The binder covers a surface of TusC, a sulfurtransferase complex subunit from Neptunomonas, made up of a strand near the C-terminus, a neighbouring helix and the loop leading into that helix. It is a 90-residue minibinder that lays its third strand alongside the target's strand and rests two helices nearby.

Target sequence: MQQKKLLIILSRAPYGNAHSKDALDIALTAAAFEQEVALLFCEDACSILLNSQQPEKTGQKNLASICSALPMYDIETLYVEQRALKENGINASDLILPAHEVDQAAIASLIRESDIVLRF

Starting binder: GNLTVPITVTSPKTGNPLRATLQIPPDEKPKIVLEMESTEEDEEEAKKMLKKFFEIAIAELKKSGLISDEEIEELEEFLNLIISVLERKQ

Structure prediction before any mutation:
């Protein structure tokens, strides 16, 4: 399998759906098969990168554990939408993993440079 | 600009759409950009819709003639990997 560049965009909060877990599982699997993977956290999805204060809610604790595994799979290229951090009152230093802040122009470039883009 | 092909897969259970675009830049080596957004809340139905979307996207790429058979085969292998992740969870 020739290497492909995969961009996975998460835009939904971690509560009440399994889409974010599916997105992260795809990212881990693609990286395990030596594909280049980048993650972009947009809108309410930027909260996935925060420590959970409600671990009993469906999926949230599981998502934090999956995110902590990302560096082990060499998924070190994390992006977060600059506007999303601002609108949610989140400092980049509060994230559980380092992430690059990106604006609209940088997001468009990320999409253009990727072979496959999946948005959840 | 880019050649853009919109693809919609509709849930037979709920009527909810899965909308995505296939983008093919005209002035460089052809690249495949699949942007997908699902509004389906039923997890199993959403997975079925995504699988169906991949099948349609591949068929559209084959019809386009813009992508070689080898590139199509490599893309199919990668998309099948994605599908296998989804199917392991039921």
């Amino acid at each position: 399998m020739q290497q492909k560049k995969l961009l996975i965009i998460l835009s939904r909060a971690p509560y009440g759906n399994a889409h974010s877990k599916d997105a992260l599982d795809i990212a881990l699997t693609a990286a395990a098969f030596e594909q280049e993977v980048a993650l972009l956290f947009c809108e309410d999805a930027c909260s996935i990168l925060l420590n959970s204060q409600q671990p009993e809610k469906t999926g949230q604790k599981n998502l934090a554990s999956i995110c902590s595994a990302l560096p082990m799979y060499d998924i070190e290229t994390l992006y977060v939408e600059q506007r999303a951090l601002k609108e949610n009152g989140i400092n980049a230093s509060d994230l559980i993993l380092p992430a690059h802040e990106v604006d609209q122009a940088a997001i468009a470039s990320l999409i253009r440079e990727s072979d496959i883009v999946l948005r959840f | 600009g880019n050649l853009t092909v919109p693809i919609t897969v509709t849930s037979p259970k709920t009527g909810n759409p899965l909308r995505a675009t296939l983008q093919i830049p005209p002035d460089e080596k052809p690249k495949i950009v699949l942007e997908m957004e699902s509004t389906e809340e039923d997890e199993e139905e959403a997975k079925k819709m995504l699988k169906k979307f991949f099948e349609i996207a591949i068929a559209e790429l084959k019809k386009s003639g813009l992508i070689s058979d080898e590139e199509i085969e490599e893309l199919e292998e990668f998309l099948n990997l994605i599908i296998s992740v989804l199917e392991r969870k039921q």

All structures are computed, and each change's effect is inferred from a modelled interface rather than measured. Every design is made from, and compared with, the best design so far, and replacements are dropped unless described as kept. Replaced residues belong to the binder, and the residues they touch belong to the target.

## Design 1

Leu79, in the second helix, only grazes Ile116. With L79Y, would the binder hold the target more firmly?

No, less firmly, the model predicts. No reliable bound arrangement emerges, perhaps because tyrosine is too bulky here.

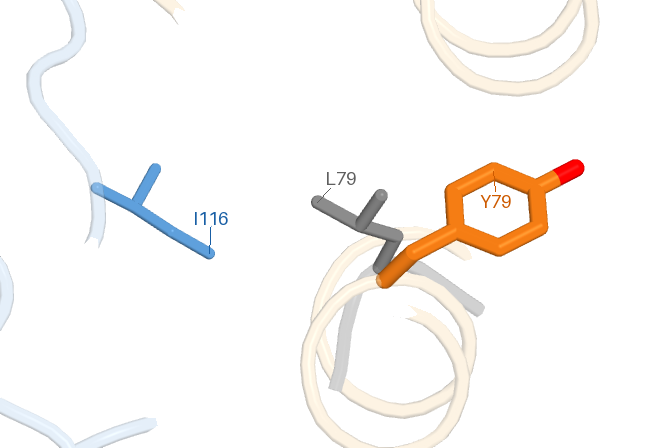
L79Y beside target Ile116, with the old side chain gray, the new one orange and target residues blue. The close-ups each come from a single predicted structure, whose polar contacts are dashed; the discussion ignores those that don't recur across predictions.

## Design 2

Leu81, in the same helix, rests against Thr29 and Phe33. What does L81M mean for target engagement?

Probably no change. Methionine keeps both contacts and reaches Ala30, which binder Phe78 gives up. One flexible, nonpolar side chain seems to substitute for another.

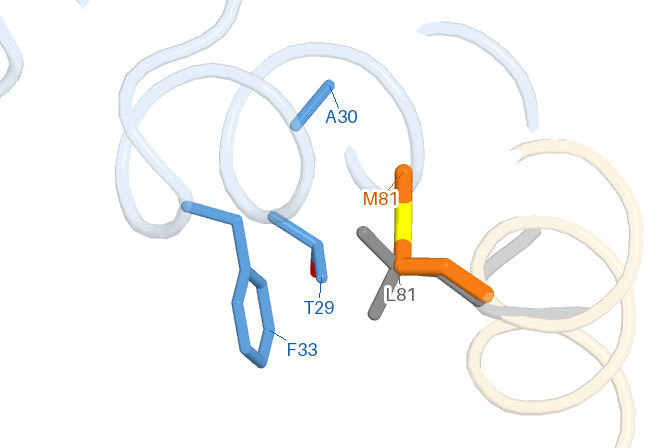
L81M with target Thr29, Ala30 and Phe33.

## Design 3

In the third strand, Val33 lies against Val117 and Leu34 hydrogen-bonds to its backbone, while loop residue Glu41 has no steady partner. Do V33L, L34N and E41L together do anything to binding?

Yes, they are predicted to weaken it, leaving the binder's placement uncertain. Asparagine favors strands poorly and may disturb the pairing, but the three effects cannot be separated.

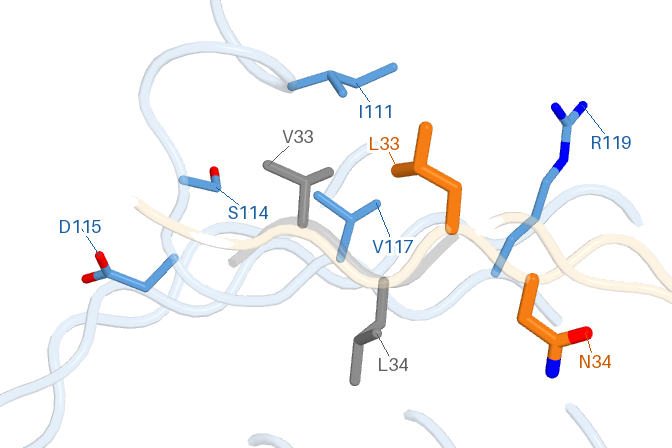
L34N and V33L laid onto the earlier pose, near target Ile111, Ser114, Asp115, Val117 and Arg119.

## Design 4

Glu43, in the first helix, leans on Ala18. Which way does E43D shift affinity?

Neither way; predicted affinity is about the same. The shorter aspartate keeps the charge but hardly reaches Ala18, suggesting that this contact contributes little.

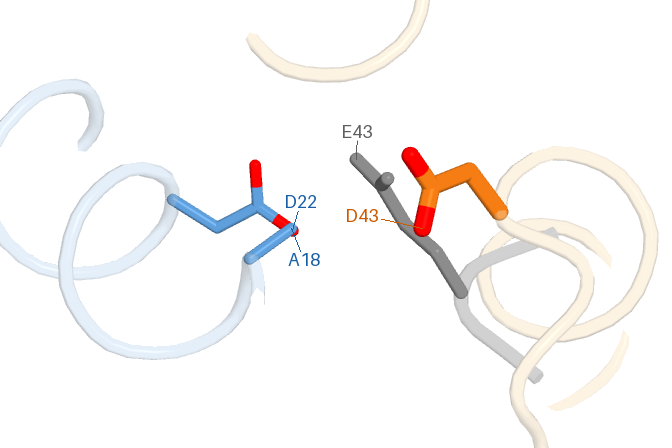
E43D with target Ala18 and Asp22.

## Design 5

Ile32, in the third strand, brushes Asp115 and Ile116. How does I32E affect recognition of the target?

Predicted recognition suffers, and the model finds no convincing complex. A negative charge near Asp115 may be repelled, and glutamate also suits a strand less well than isoleucine.

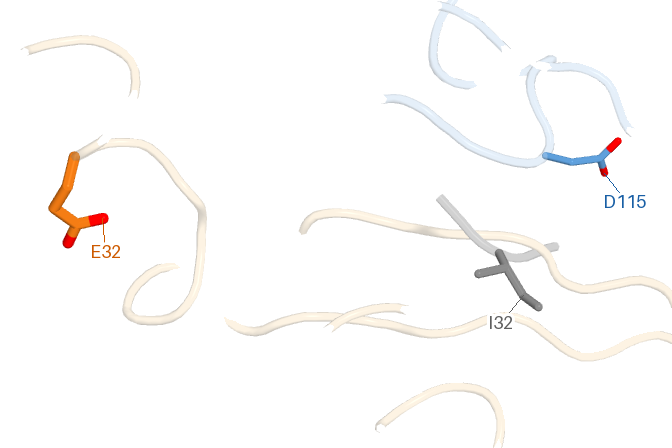
I32E laid onto the earlier pose, beside target Asp115.

## Design 6

Lys89, near the binder's end, forms a salt bridge with Asp22 but sits close to the like-charged Lys21. Would K89N make the hold firmer?

No, it is predicted to be about as firm. Asparagine hydrogen-bonds to Asp22 and Asp25, and binder Lys47 takes up a salt bridge with Asp22, which may compensate.

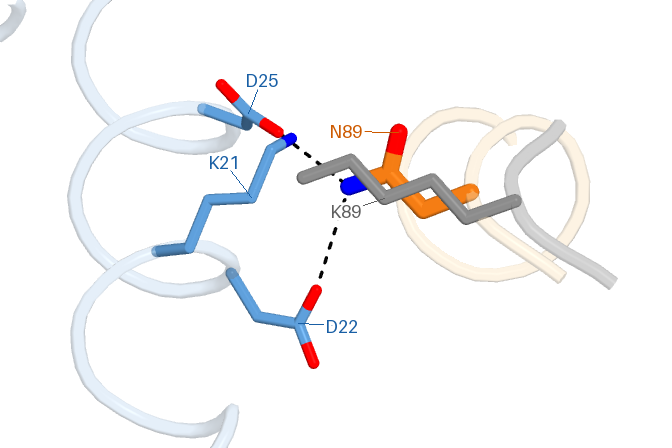
K89N with target Lys21, Asp22 and Asp25.

## Design 7

Ile32 still makes only glancing contact with Asp115 and Ile116. What follows for engagement from I32V?

Much stronger engagement is predicted, so I32V is kept in the new best design so far. The binder shifts, and Val32 forms backbone hydrogen bonds with Asp115 and Val117. Binder Ser38 gains hydrogen bonds to target Asn17 and His19. Valine keeps isoleucine's strand-favoring branched shape, and its smaller size plausibly lets the two strands close together.

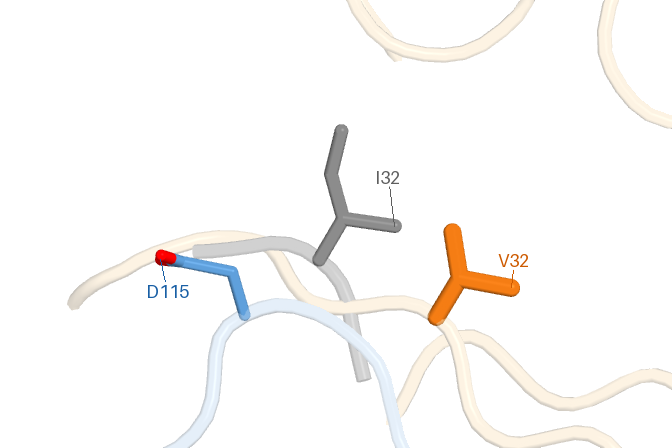
I32V beside target Asp115.

## Design 8

Lys31 hydrogen-bonds to the Arg112 backbone and lies against Asp115, Glu41 now touches Gly16, and Val85 meets Thr29. Do K31Y, E41V and V85A alter binding?

Yes, predicted binding weakens greatly, with no dependable placement. Lysine's charge and some helix packing are removed along with the loop glutamate, so this design alone cannot identify the cause.

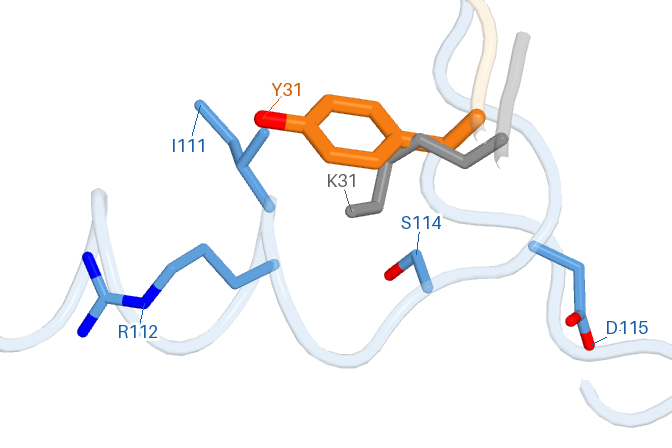
K31Y with target Ile111, Arg112, Ser114 and Asp115.

## Design 9

Leu34 pairs its backbone with Val117 and Arg119 and sets its side chain against Leu118. In which direction does L34T move affinity?

Sharply downward, by prediction. Threonine retains all those contacts, so they do not explain the drop. It may offer Leu118 too little nonpolar surface; farther off, binder Ser38 loses target Asn17 and binder Leu50 loses target His19.

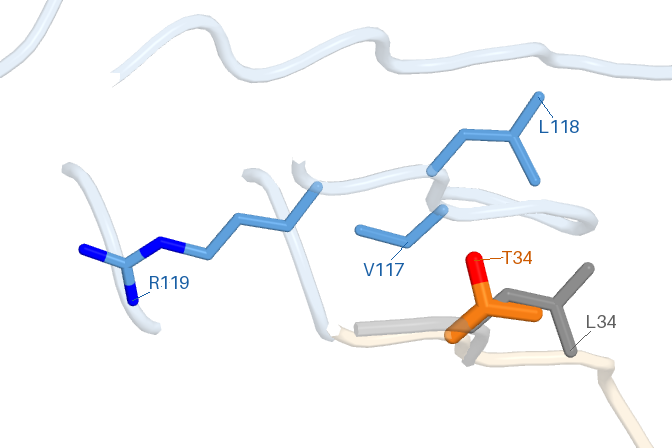
L34T with target Val117, Leu118 and Arg119.

## Design 10

Ser38 hydrogen-bonds to Asn17 and His19, and Glu40 to the Ala18 backbone. Phe78, in the second helix, nestles among Met1, Leu6, Ala30, Gln35 and Ile116. What happens to recognition with S38Y, E40L and F78E?

It suffers in the model. The binder shifts, Tyr38 keeps only a backbone bond to His19, Leu40 has no steady partner, and Glu78 lands near the like-charged Asp115. Both the loosened loop and the lost aromatic ring could contribute.

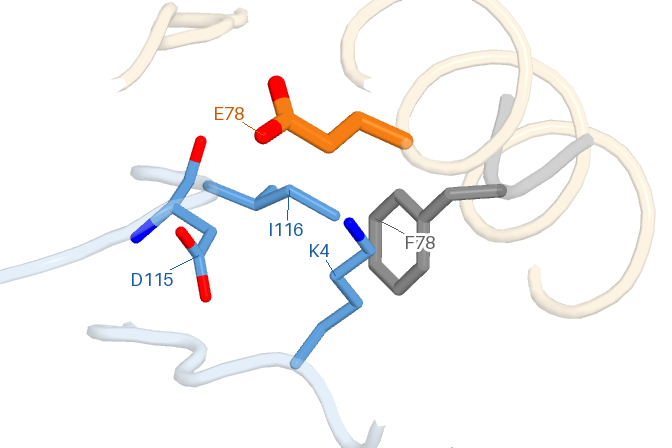
F78E with target Lys4, Asp115 and Ile116, the old binder laid onto the new pose.

## Design 11

Glu41 sits against Gly16 in the target's loop. With E41V alone, would the binder hold on more firmly?

No, far less firmly in the prediction, which yields no trustworthy complex. This replacement could therefore account for design 8 by itself. A branched, nonpolar side chain may suit this loop poorly.

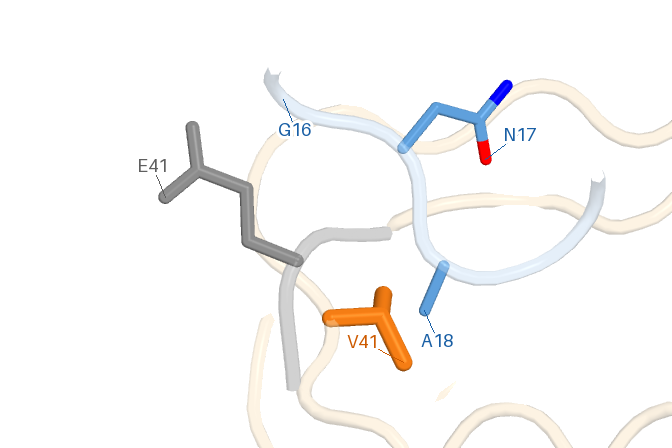
E41V laid onto the earlier pose, near target Gly16, Asn17 and Ala18.

## Design 12

Loop residue Lys29 forms a salt bridge with Asp115; in the second helix, Ile82 contacts Ile26 and Arg88 skims Thr29. What do K29P, I82F and R88K mean for engagement?

Probably stronger engagement, and all three are kept in the best design so far. Pro29 and Lys88 have no steady partners, whereas Phe82 spans Leu6, Ile26 and Leu118. Binder Thr39 and Glu40 also gain contacts with target Asn17. Better filling of a hydrophobic patch is a plausible reason, although I82F is never tested alone.

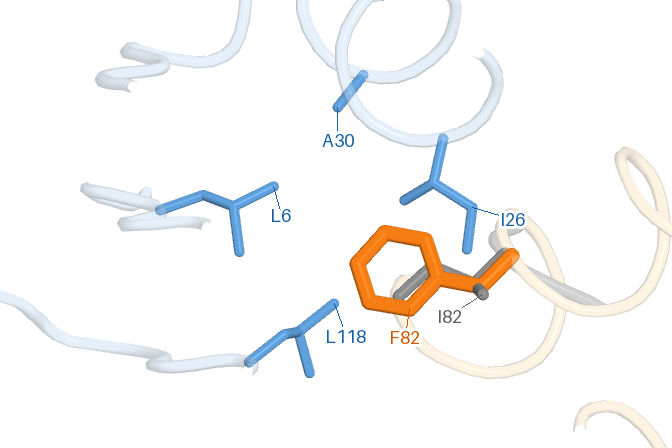
I82F with target Leu6, Ile26, Ala30 and Leu118.

## Design 13

Phe78 now lies against Lys4, Gln35 and Ile116. Does F78T make any difference to binding?

Yes, it greatly weakens predicted binding, and the model cannot place the binder reliably. Small, polar threonine presumably leaves empty much of the space that the ring fills.

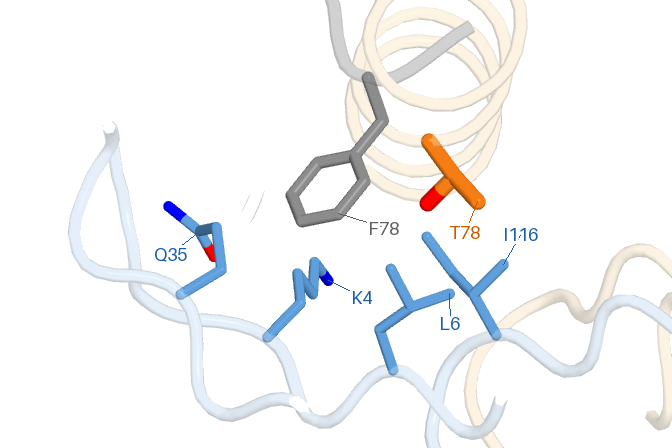
F78T laid onto the earlier pose, among target Lys4, Leu6, Gln35 and Ile116.

## Design 14

Strand residue Glu35 rests on Arg119, Glu41 touches Gly16, and helix residue Asp-adjacent Glu77 just reaches Met1. Which way do E35Q, E41R and E77D shift affinity?

Neither way, by prediction. Gln35 and Asp77 preserve the old contacts, and Arg41 hydrogen-bonds to the Tyr15 backbone, while binder Thr39 and Glu40 lose target Asn17. Position 41 apparently needs no negative charge, and a long polar side chain may suffice.

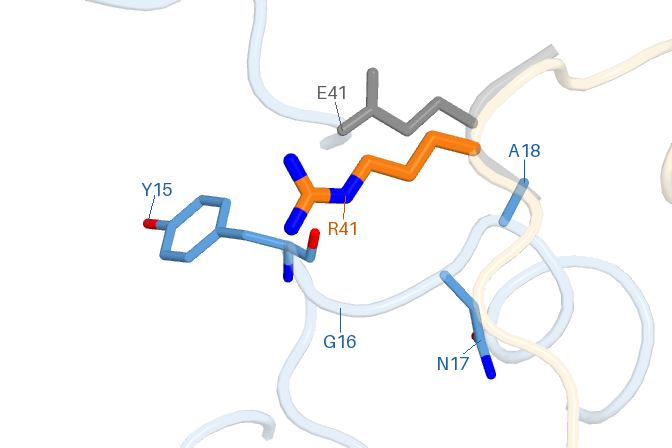
E41R with target Tyr15, Gly16, Asn17 and Ala18.

## Design 15

Glu41 contacts Gly16, Leu50 in the first helix meets His19, Asp22 and Phe120, and Leu81 covers Thr29 and Phe33. How do E41V, L50H and L81I affect recognition?

Predicted recognition suffers. Val41 touches His19, His50 adds hydrogen bonds to His19 and Asp22, and Ile81 trades Thr29 for Met1. Binder Ser38 loses its bonds to target Asn17 and His19. Design 11 makes E41V a suspect, though the other replacements may matter too.

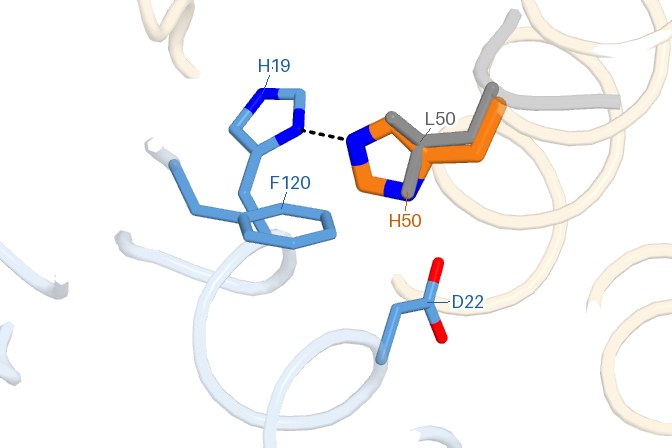
L50H with target His19, Asp22 and Phe120.

## Design 16

Ala46, in the first helix, sits against Ala18. Would A46S give a firmer hold?

No, a far weaker one is predicted. Serine hydrogen-bonds to His19 and Asp22, but binder residues 38 to 40 all lose contacts with target Asn17. The new polar bonds seem to come at the expense of the loop's fit.

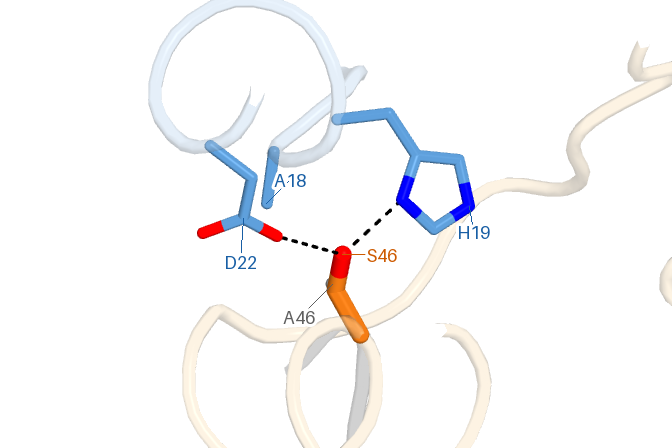
A46S with target Ala18, His19 and Asp22.

## Design 17

Glu40 bonds through its backbone to Asn17 and Ala18, Lys47 forms a salt bridge with Asp22 near Lys21, and Phe78 contacts Lys4, Gln35 and Ile116. What follows for engagement from E40K, K47R and F78Y?

Probably much weaker engagement, with no settled complex. The charge reversal may upset the loop, or tyrosine's hydroxyl may fit poorly; neither is isolated from the other or from K47R.

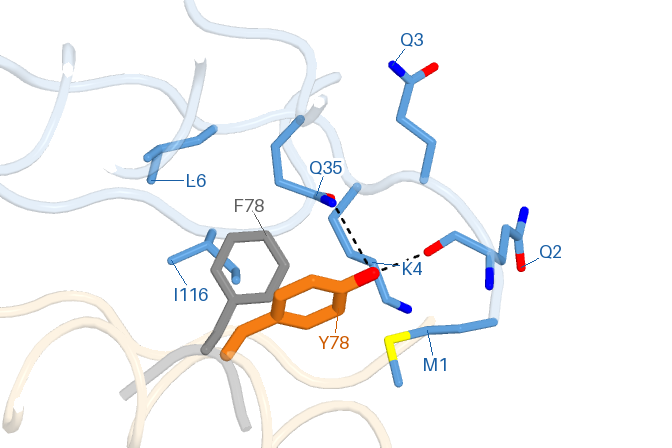
F78Y with target Met1, Gln2, Gln3, Lys4, Leu6, Gln35 and Ile116.

## Design 18

Ser38 hydrogen-bonds to Arg12, Asn17 and His19, Ala46 touches Ala18, and terminal Gln90 has no steady partner. Do S38T, A46N and Q90A change binding?

Yes, they weaken it markedly in the model. Thr38 keeps only the Arg12 hydrogen bond, Asn46 bonds to His19, and Ala90 stays free. Binder Glu40 and Glu41 lose their hold on the target's loop. This echoes A46S, though S38T may share responsibility.

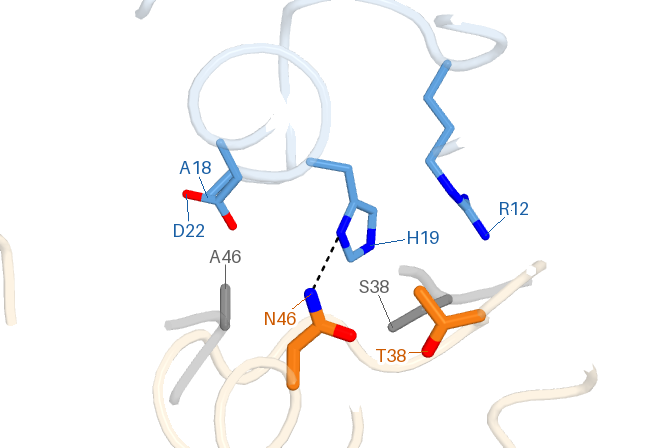
S38T and A46N with target Arg12, Ala18, His19 and Asp22.

## Design 19

Thr39 rests on Asn17, Glu41 on Gly16, and Phe78 on Lys4, Gln35 and Ile116. Where do T39Q, E41Y and F78W send affinity?

Steeply downward, the model predicts, and the binder's position becomes uncertain. All three side chains grow, so crowding is plausible, but no single replacement can be blamed.

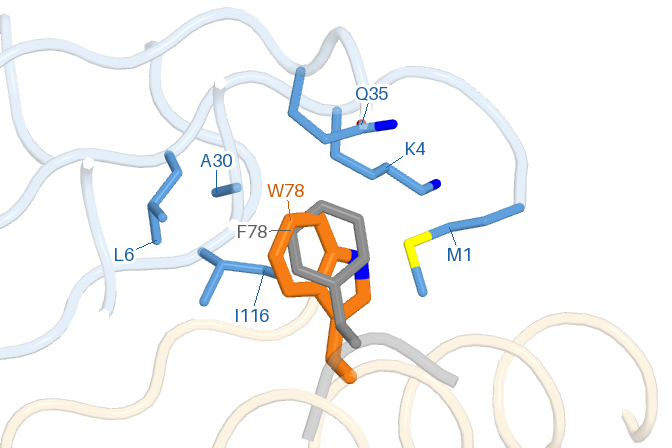
F78W with target Met1, Lys4, Leu6, Ala30, Gln35 and Ile116.

## What the predictions favor

The best overall is design 12, carrying I32V, K29P, I82F and R88K. Its interface is confidently modelled, and its predicted binding is far better than that of the starting binder.

Final binder: GNLTVPITVTSPKTGNPLRATLQIPPDEPPKVVLEMESTEEDEEEAKKMLKKFFEIAIAELKKSGLISDEEIEELEEFLNLFISVLEKKQ

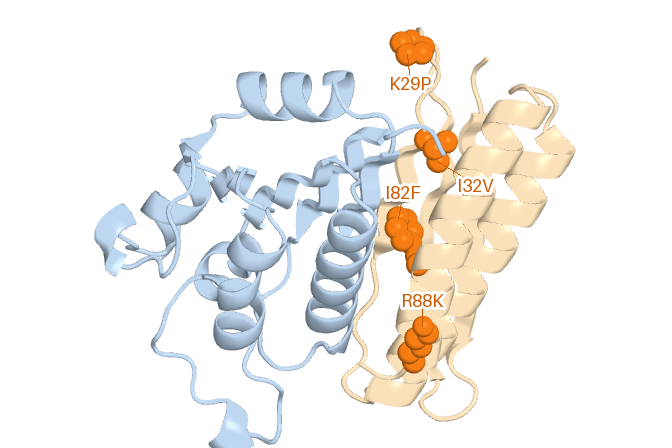
The final complex, with the target pale blue, the binder pale orange and side chains that differ from the start as orange spheres.

The predictions favor a binder strand whose Val32, Leu34 and Met36 pair backbones with target Asp115, Val117 and Arg119. Position 32 does best with compact valine, and position 34 with leucine against target Leu118. Acidic or small polar replacements at these two positions fare poorly.

In the second helix, they favor phenylalanine at 78 against target Ile116, since every design replacing it loses ground. Phenylalanine at 82 also appears well suited to target Leu6, Ile26 and Leu118, while position 81 accepts leucine or methionine. Tyrosine at 79 is best avoided.

Opposite target Gly16 to His19, they favor preserving the hydrogen bonds of binder Ser38 and Glu40, with a long polar residue at 41 and alanine at 46. Positions 43 and 89 tolerate the polar replacements tried. Avoid valine at 41, and avoid adding hydrogen bonds at 46 that cost the neighbouring loop its contacts.